Binder mutations and their predicted effects against YbgC

The target is the acyl-CoA thioester hydrolase YbgC.

Target sequence: MSQPTSAESTLSVRVYYEDTDAGGVVFYANYLKFFERARTEWLRGLGVDQSRLAREDKRLFVVQGLDMAYRRPARLDDLLTIRSRVTRLGRASIHFAQRAERDGELLAEGQIQVCCVDSERMRPAGLPDFLRALLEFTQE

Starting minibinder sequence: EHVNYDKVIIEGLERASKKYPSFNKQTEFKISIRFGFDKDGDPYFRIVLPDGDNTVIAIANIPRNRKTGKIKITFDITKEPKKKKQ

The predicted pose of the binder on its target:
């Protein structure tokens, strides 16, 4: 396989010392790092190079909104599964549902609203046609 | 010049948590983050507790210096979230 064929993608993340606080649990802001990596890898799996997108298409993705709910702690050496799926595709926006699980147990979840912007003016701009088509193709 | 907005959000949360350690003691909570533009067209983020009052706990500003074109990210860590009155 060369690209994802399902609506949900996964990324495995091992919790390291750098991810934890003095109490031995993942510092809650670090889930945002895990979620961002998962979105980046999801795009990469579709063949989307964000640096090239910015340079050639003048398009960047920015977080426009983010709702997080933290349920249970993760600890050093836990292996997390970050699950991501697109929940809505707008003209200039992509909405993601993302969650972090440990052995099927929900630890944290988020709804992330991503906006496509013109990289020079930093204003909302439509998704490039090739990307919209690609995203619509991968949706079921 | 490029700014990684996810990193800005994370740093804002880190700074708020350092100033108000009570955020670190909660085992279950929610946060919301909202993107906006100021009057000069420069982006910012508000970090918000969705607690009915939508208390703003941090603002990250991403202004561009008009003379040099350089971006200097600044953070305003606001007041600790108020307890809801009975």
């Amino acid at each position: 396989m060369s690209q994802p064929t399902s609506a949900e993608s996964t990324l495995s993340v091992r919790v390291y010392y750098e991810d934890t606080d003095a109490g031995g649990v993942v510092f809650y802001a670090n889930y945002l790092k895990f979620f961002e990596r998962a979105r980046t890898e999801w795009l990469r799996g579709l063949g989307v190079d964000q640096s090239r997108l910015a340079r050639e298409d003048k398009r960047l993705f920015v977080v426009q909104g983010l709702d997080m709910a933290y349920r249970r702690p993760a600890r050093l050496d836990d292996l997390l599964t970050i699950r991501s799926r697109v929940t809505r595709l707008g003209r200039a926006s992509i909405h993601f549902a993302q969650r972090a699980e440990r052995d099927g147990e929900l630890l944290a979840e988020g709804q992330i609203q991503v906006c496509c912007v013109d990289s020079e003016r930093m204003r909302p701009a439509g998704l490039p046609d090739f990307l919209r088509a690609l995203l619509e193709f991968t949706q079921e | 010049e490029h700014v990684n907005y996810d990193k800005v959000i994370i740093e804002g949360l880190e700074r708020a948590s350092k100033k108000y350690p009570s955020f670190n003691k909660q085992t279950e909570f929610k946060i919301s983050i909202r993107f906006g533009f100021d009057k000069d067209g420069d982006p910012y983020f508000r970090i918000v507790l969705p607690d009915g009052d939508n208390t703003v706990i941090a603002i990250a500003n991403i202004p561009r210096n008009r003379k040099t074109g350089k971006i200097k990210i600044t953070f305003d860590i606001t007041k600790e979230p108020k307890k809801k009155k009975q």

All structures and binding outcomes here are computed predictions, not measurements.

The binder's Ile31, on its first strand, lies against target Met68 and Tyr70 and forms a backbone hydrogen bond with Met68. Is Ile31Phe a predicted upgrade?

No, it is more of a sidegrade, and the starting design remains the running best. Phenylalanine keeps the Met68 interactions and trades target Tyr70 for Tyr28 and Leu66, while binder Phe29 also loses its packing against Tyr70. The gains and losses may cancel.

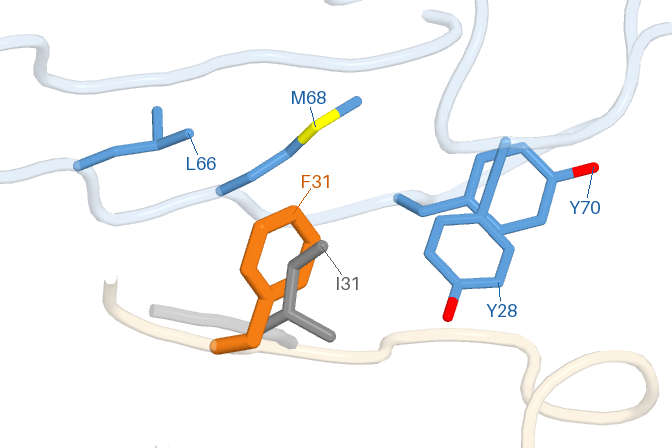
Ile31Phe, with the old side chain in gray, the new one in orange, and target Tyr28, Leu66, Met68 and Tyr70 in blue. Here and below, any dashes link polar atoms that lie close in one sampled model; the discussion ignores those that don't recur across predictions.

Binder Ile10, on the first helix, touches target Leu32 and Lys33, and binder Ser32, on the first strand, hydrogen-bonds to target Asp67. Would dropping the variant with Ile10Phe and Ser32Lys mean missing a better binder?

No, it is predicted to bind about the same, so it is set aside. The ring adds contact with target Glu36, while the lysine gives up Asp67 and only grazes Leu66. Binder Ser17 also loses its hydrogen bond to target Tyr28. Extra packing may offset the lost bonds.

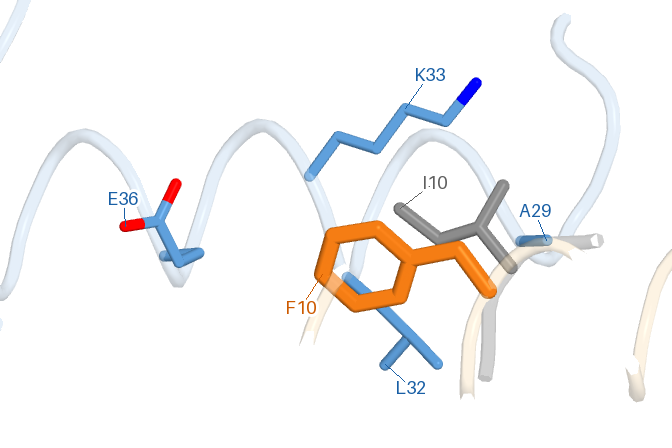
Ile10Phe beside target Ala29, Leu32, Lys33 and Glu36.

Tyr5, on the binder's first helix, rests against target Val62 and Met122. Does Tyr5Met hurt or help predicted binding?

Neither, and tyrosine stays. Methionine keeps the contact with Val62 but not Met122, which suggests that an aromatic ring is optional here.

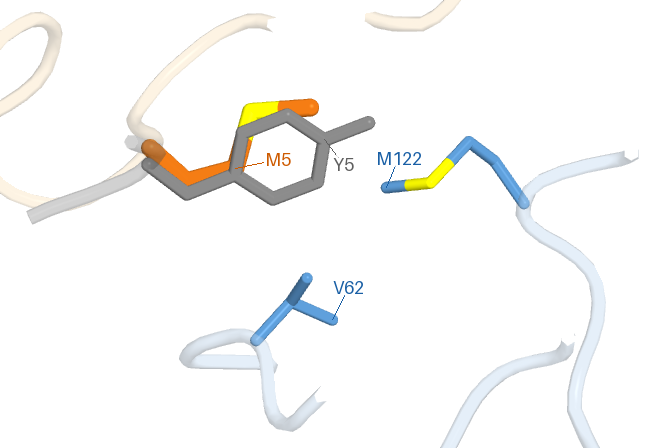
Tyr5Met with target Val62 and Met122.

On the same helix, binder Ile10 meets target Leu32 and Lys33, and binder Glu14 meets target Phe27. Does combining Ile10Val with Glu14Phe damage binding?

It does: predicted binding suffers badly, and the variant is discarded. It cannot be placed reliably on the target, so its contacts offer no explanation. Valine may be too short, or phenylalanine may suit the glutamate's site poorly, but neither mutation is tested alone.

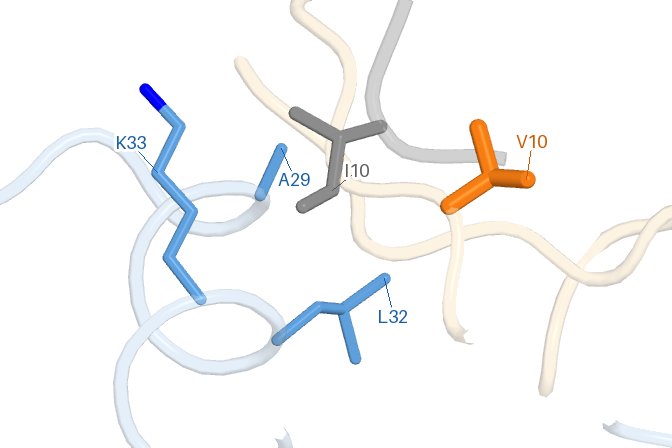
Ile10Val near target Ala29, Leu32 and Lys33, with the variant laid onto the earlier design's pose.

The binder's loop residue Glu28 forms a salt bridge with target Arg71, and its Ile31 lies against target Met68 and Tyr70. With Glu28Asp and Ile31Arg, does the binder become less sticky?

Yes, it is predicted to be less sticky, and neither mutation is kept. The bound arrangement is uncertain. A charge in the nonpolar surroundings of position 31 could be costly, and the shorter aspartate might struggle to reach Arg71.

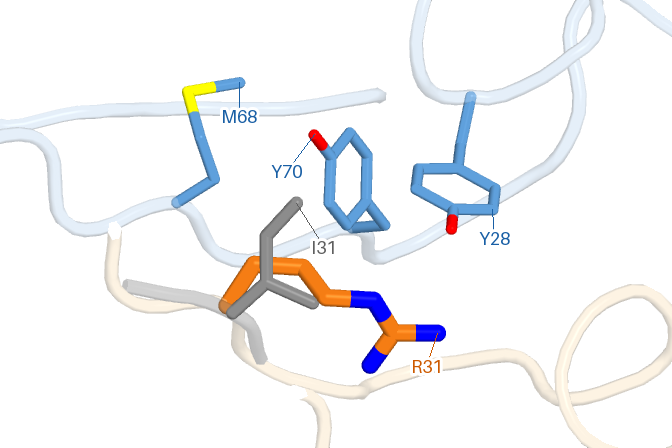
Ile31Arg with target Tyr28, Met68 and Tyr70.

Binder Ile10 contacts target Leu32 and Lys33. Farther along the helix, binder Ser17 touches target Phe27 and hydrogen-bonds to Tyr28. Is Ile10Leu with Ser17Trp an upgrade?

No, the prediction is a sidegrade, and the running best stands. Leucine keeps the same partners, while tryptophan lies against target Phe27 and Ala29 without the hydrogen bond. Binder Ile9 and Phe23 lose touch with target Val63 and Tyr28, respectively, so the added bulk may simply redistribute the packing.

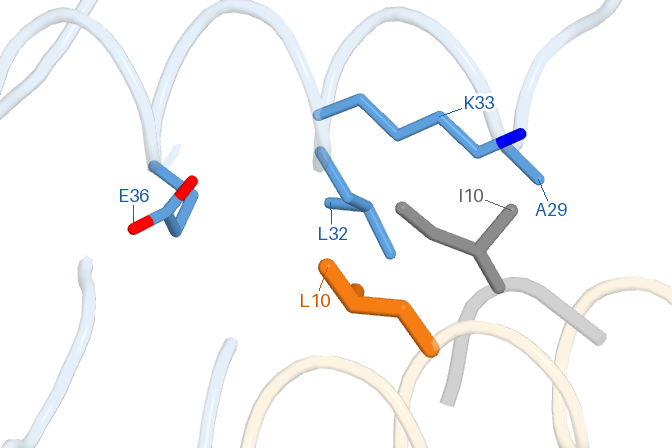
Ile10Leu among target Ala29, Leu32, Lys33 and Glu36.

Leu13, on the binder's first helix, sits against target Tyr28 and Ala29. Would dropping Leu13Phe from the panel mean missing a better binder?

No, modelled binding is about the same, and leucine stays. The ring reaches target Tyr70 as well, but binder Ser17 loses its hydrogen bond to Tyr28, perhaps an even trade.

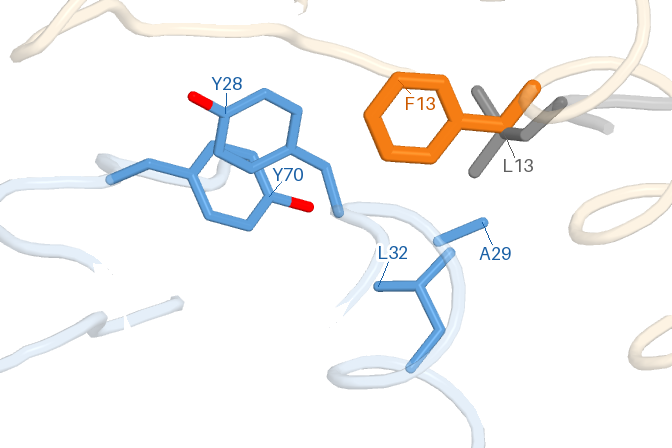
Leu13Phe with target Tyr28, Ala29, Leu32 and Tyr70.

Ile33, on the binder's first strand, both touches target Leu66 and shares a backbone hydrogen bond with it. Does Ile33Val hurt or help?

It helps predicted binding greatly, and this variant becomes the running best. Valine keeps both interactions, and Leu49 on the binder's second strand now reaches target Tyr28. Valine retains the branched shape that suits a strand while being one carbon smaller, which may let the surfaces settle together. The local contacts alone do not explain so large a gain.

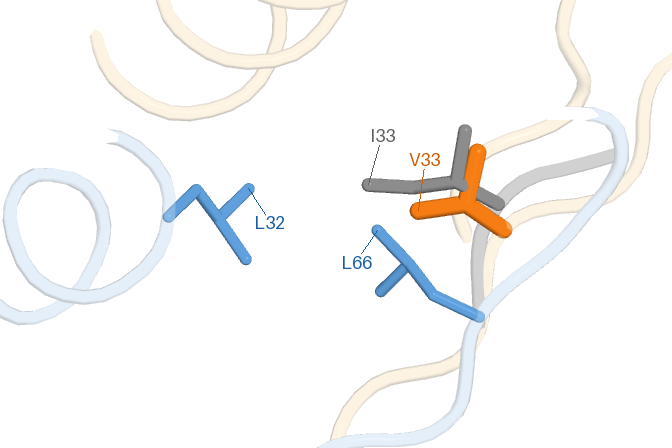
Ile33Val beside target Leu32 and Leu66.

Asp6, on the binder's first helix, forms a salt bridge with target Arg39 but also lies against the negatively charged Glu36. Does Asp6Leu damage binding?

It doesn't: predicted binding improves, and Asp6Leu joins Ile33Val in the running best. Leucine nestles against target Leu32 and Glu36, and binder Leu13 gains a backbone hydrogen bond to target Tyr28. Relief from charge repulsion, together with new nonpolar packing, probably outweighs the lost salt bridge.

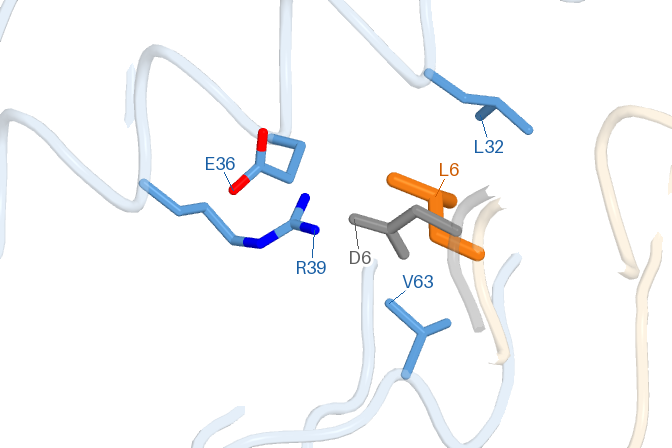
Asp6Leu with target Leu32, Glu36, Arg39 and Val63.

Phe23, on the binder's second helix, touches target Tyr28. Phe35, on its first strand, meets target Gln64 through packing and a backbone hydrogen bond. With Phe23Ile and Phe35Leu, does the binder become less sticky?

No, it is predicted to become stickier, and both mutations enter the running best. The new residues keep the same partners, so the contacts do not explain the gain. Smaller nonpolar side chains may fit more comfortably, though the credit belongs to the pair.

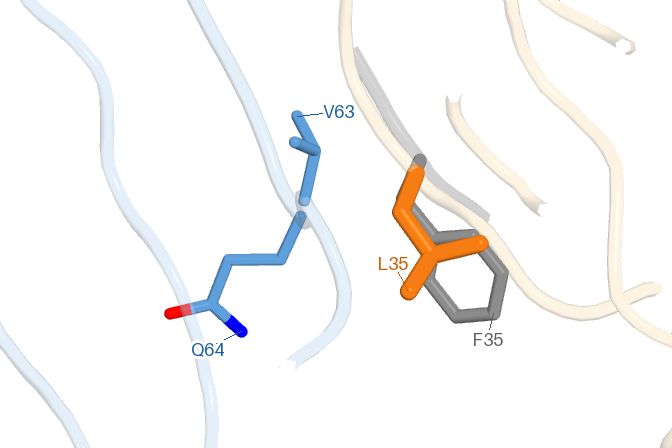
Phe35Leu next to target Val63 and Gln64.

Binder Ile31 still rests against target Met68 and Tyr70. Is Ile31Val an upgrade?

No, it is a predicted sidegrade, and isoleucine stays. Valine keeps the Tyr70 contact and the backbone bond to Met68. It loses the packing against Met68, which therefore seems dispensable.

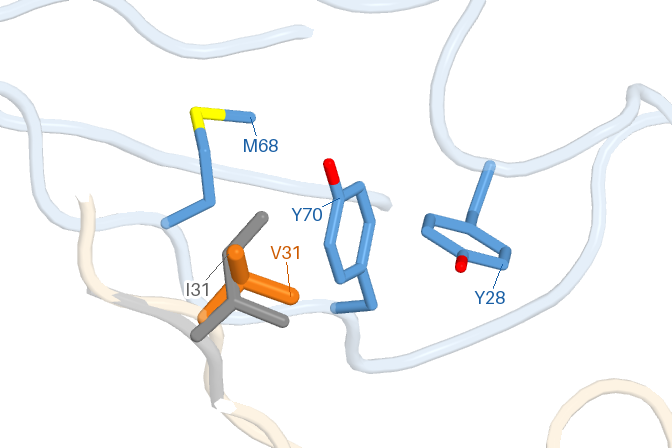
Ile31Val with target Tyr28, Met68 and Tyr70.

Ile31Phe now replaces that same binder isoleucine, beside target Met68 and Tyr70, in the current running best. Would dropping it mean missing a better binder?

No, drop it: predicted binding declines sharply. The ring contacts target Tyr28, Leu32, Leu66 and Met68 but leaves Tyr70, and binder Leu49 loses Tyr28. Since this mutation is neutral in the starting design, the intervening changes may have produced a closer fit with less room for a ring. Touching more residues need not mean fitting better.

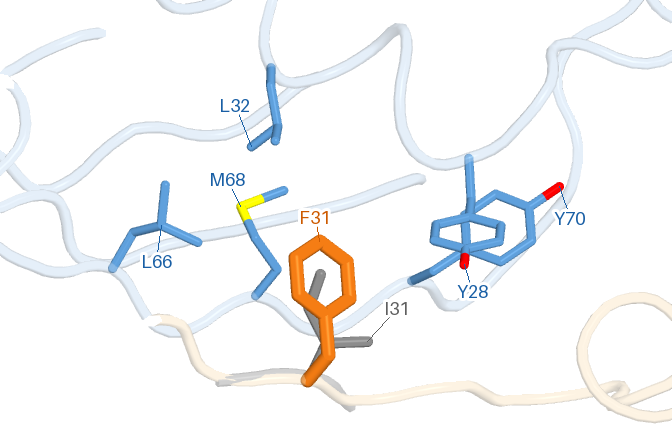
Ile31Phe among target Tyr28, Leu32, Leu66, Met68 and Tyr70.

Ile9, on the binder's first helix, leans on target Val63. Does Ile9Tyr hurt or help?

It hurts predicted binding severely and is not kept. Tyrosine touches target Val63 and Leu66 and hydrogen-bonds to the Val63 backbone. Elsewhere, however, binder Leu13 loses its hydrogen bond to target Tyr28, and binder Leu49 and Ile31 lose their packing against target Tyr28 and Met68, respectively. The larger side chain may wedge the interface out of its preferred fit.

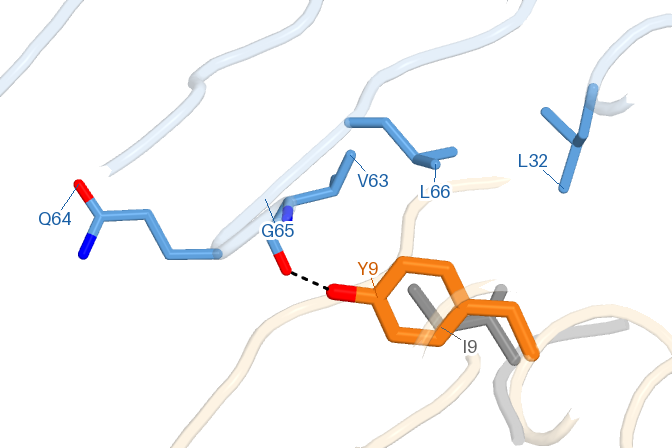
Ile9Tyr with target Leu32, Val63, Gln64, Gly65 and Leu66.

Lys30, on the binder's first strand, lies over target Ala69. Does Lys30Arg damage binding?

It does: modelled binding suffers, so lysine stays. Arginine still touches Ala69 but brings its positive charge close to target Arg71. The binder's Leu13 hydrogen bond and Leu49 contact with target Tyr28 disappear again. Repulsion is a plausible cause, even though the mutation preserves the charge.

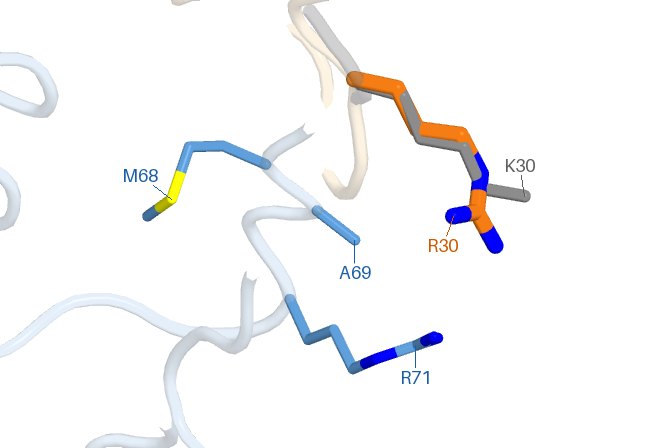
Lys30Arg beside target Met68, Ala69 and Arg71.

The binder's loop residue His2 touches target Leu60 and Met122, while Asn61, on its third strand, has no consistent target partner. With His2Pro and Asn61Arg, does the binder become less sticky?

Yes, it is expected to be less sticky, and the running best is unchanged. Proline keeps histidine's partners, and arginine makes no lasting contact. The same Leu13 and Leu49 links to target Tyr28 are lost. Proline's rigid backbone might shift the neighboring helix, but an indirect effect of the arginine is also possible.

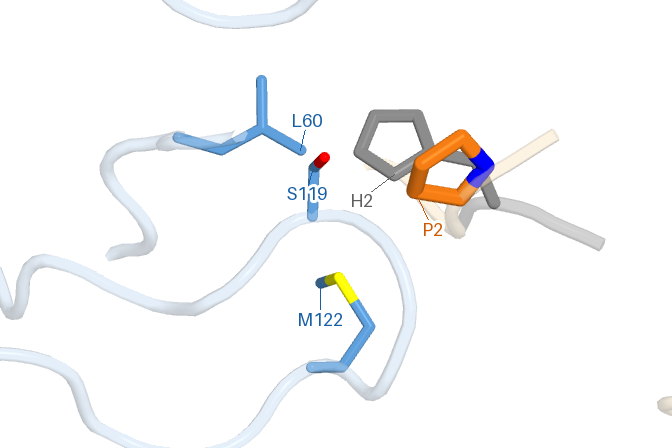
His2Pro with target Leu60, Ser119 and Met122.

In the running best, binder Tyr5 touches only target Val62. Is Tyr5Met an upgrade in this setting?

No, it is again a predicted sidegrade and is not carried forward. Methionine preserves the Val62 contact, which either side chain seems able to supply.

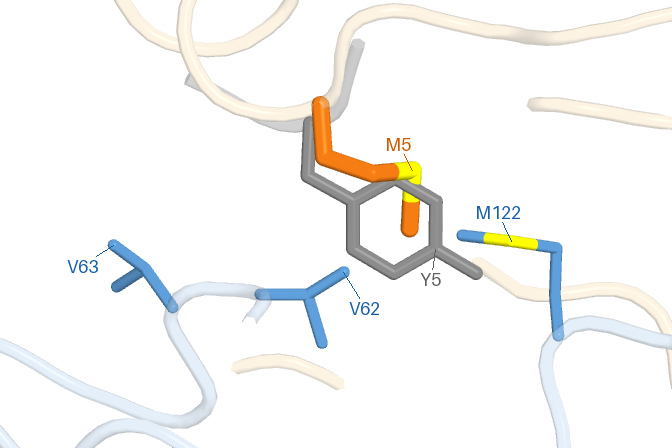
Tyr5Met near target Val62, Val63 and Met122.

Binder His2 meets target Leu60 and Met122, and binder Ile31 meets target Met68 and Tyr70. Would dropping the variant with His2Pro and Ile31Leu mean missing a better binder?

No, drop it: predicted binding declines. Proline retains the local contacts, while leucine, like valine before it, keeps Tyr70 and the backbone bond but loses the packing against Met68. The binder's Leu13 and Leu49 links to target Tyr28 go once more. Both variants containing His2Pro fare worse, which casts suspicion on proline without isolating it.

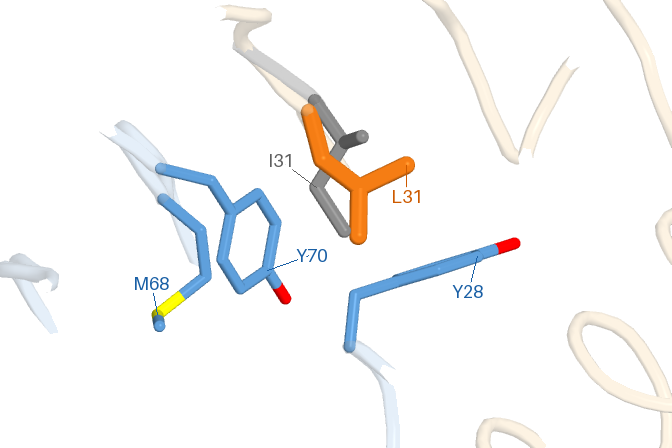
Ile31Leu with target Tyr28, Met68 and Tyr70.

The best design overall carries Asp6Leu, Phe23Ile, Ile33Val and Phe35Leu. It is predicted to bind far better than the start, with a confidently modelled interface.

Final sequence: EHVNYLKVIIEGLERASKKYPSINKQTEFKISVRLGFDKDGDPYFRIVLPDGDNTVIAIANIPRNRKTGKIKITFDITKEPKKKKQ

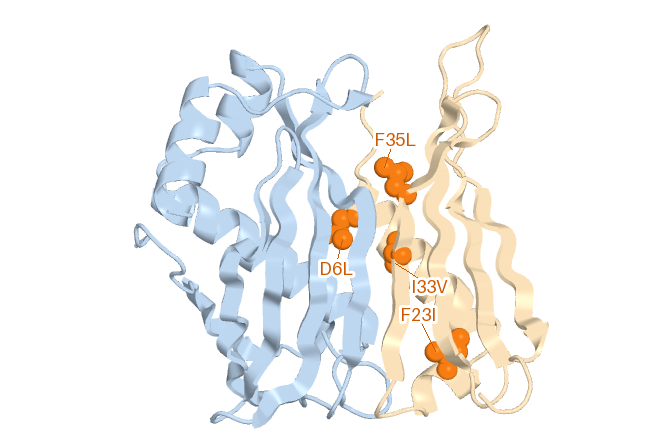
The final complex, with the target in pale blue, the binder in pale orange and the side chains that differ from the start as orange spheres.

The predictions favor a binder strand whose positions 29, 31, 33 and 35 pair through the backbone with target Tyr70, Met68, Leu66 and Gln64. Alongside the binder's Phe29, modest nonpolar side chains suit this strand: isoleucine or valine at 31, valine at 33, and leucine at 35, the last tested only together with isoleucine at 23. Binder Arg34 adds a salt bridge to target Asp67.

On the binder's first helix, the predictions favor leucine over aspartate at 6, beside target Glu36, and isoleucine over tyrosine at 9. Position 5 accepts tyrosine or methionine, and in the starting design positions 10 and 13 tolerate phenylalanine. Target Tyr28 is a hub for binder positions 13, 17, 23, 29 and 49. Every variant of the final design with weaker predicted binding loses the Leu49 contact there, although that may be a symptom of poor fit.

The predictions argue against aromatic rings at binder position 9 or, in the final design, at 31, and against arginine at 30, near target Arg71. Proline at 2, Ile10Val with Glu14Phe, and Glu28Asp with Ile31Arg also look unfavorable, though only on the evidence of paired mutations.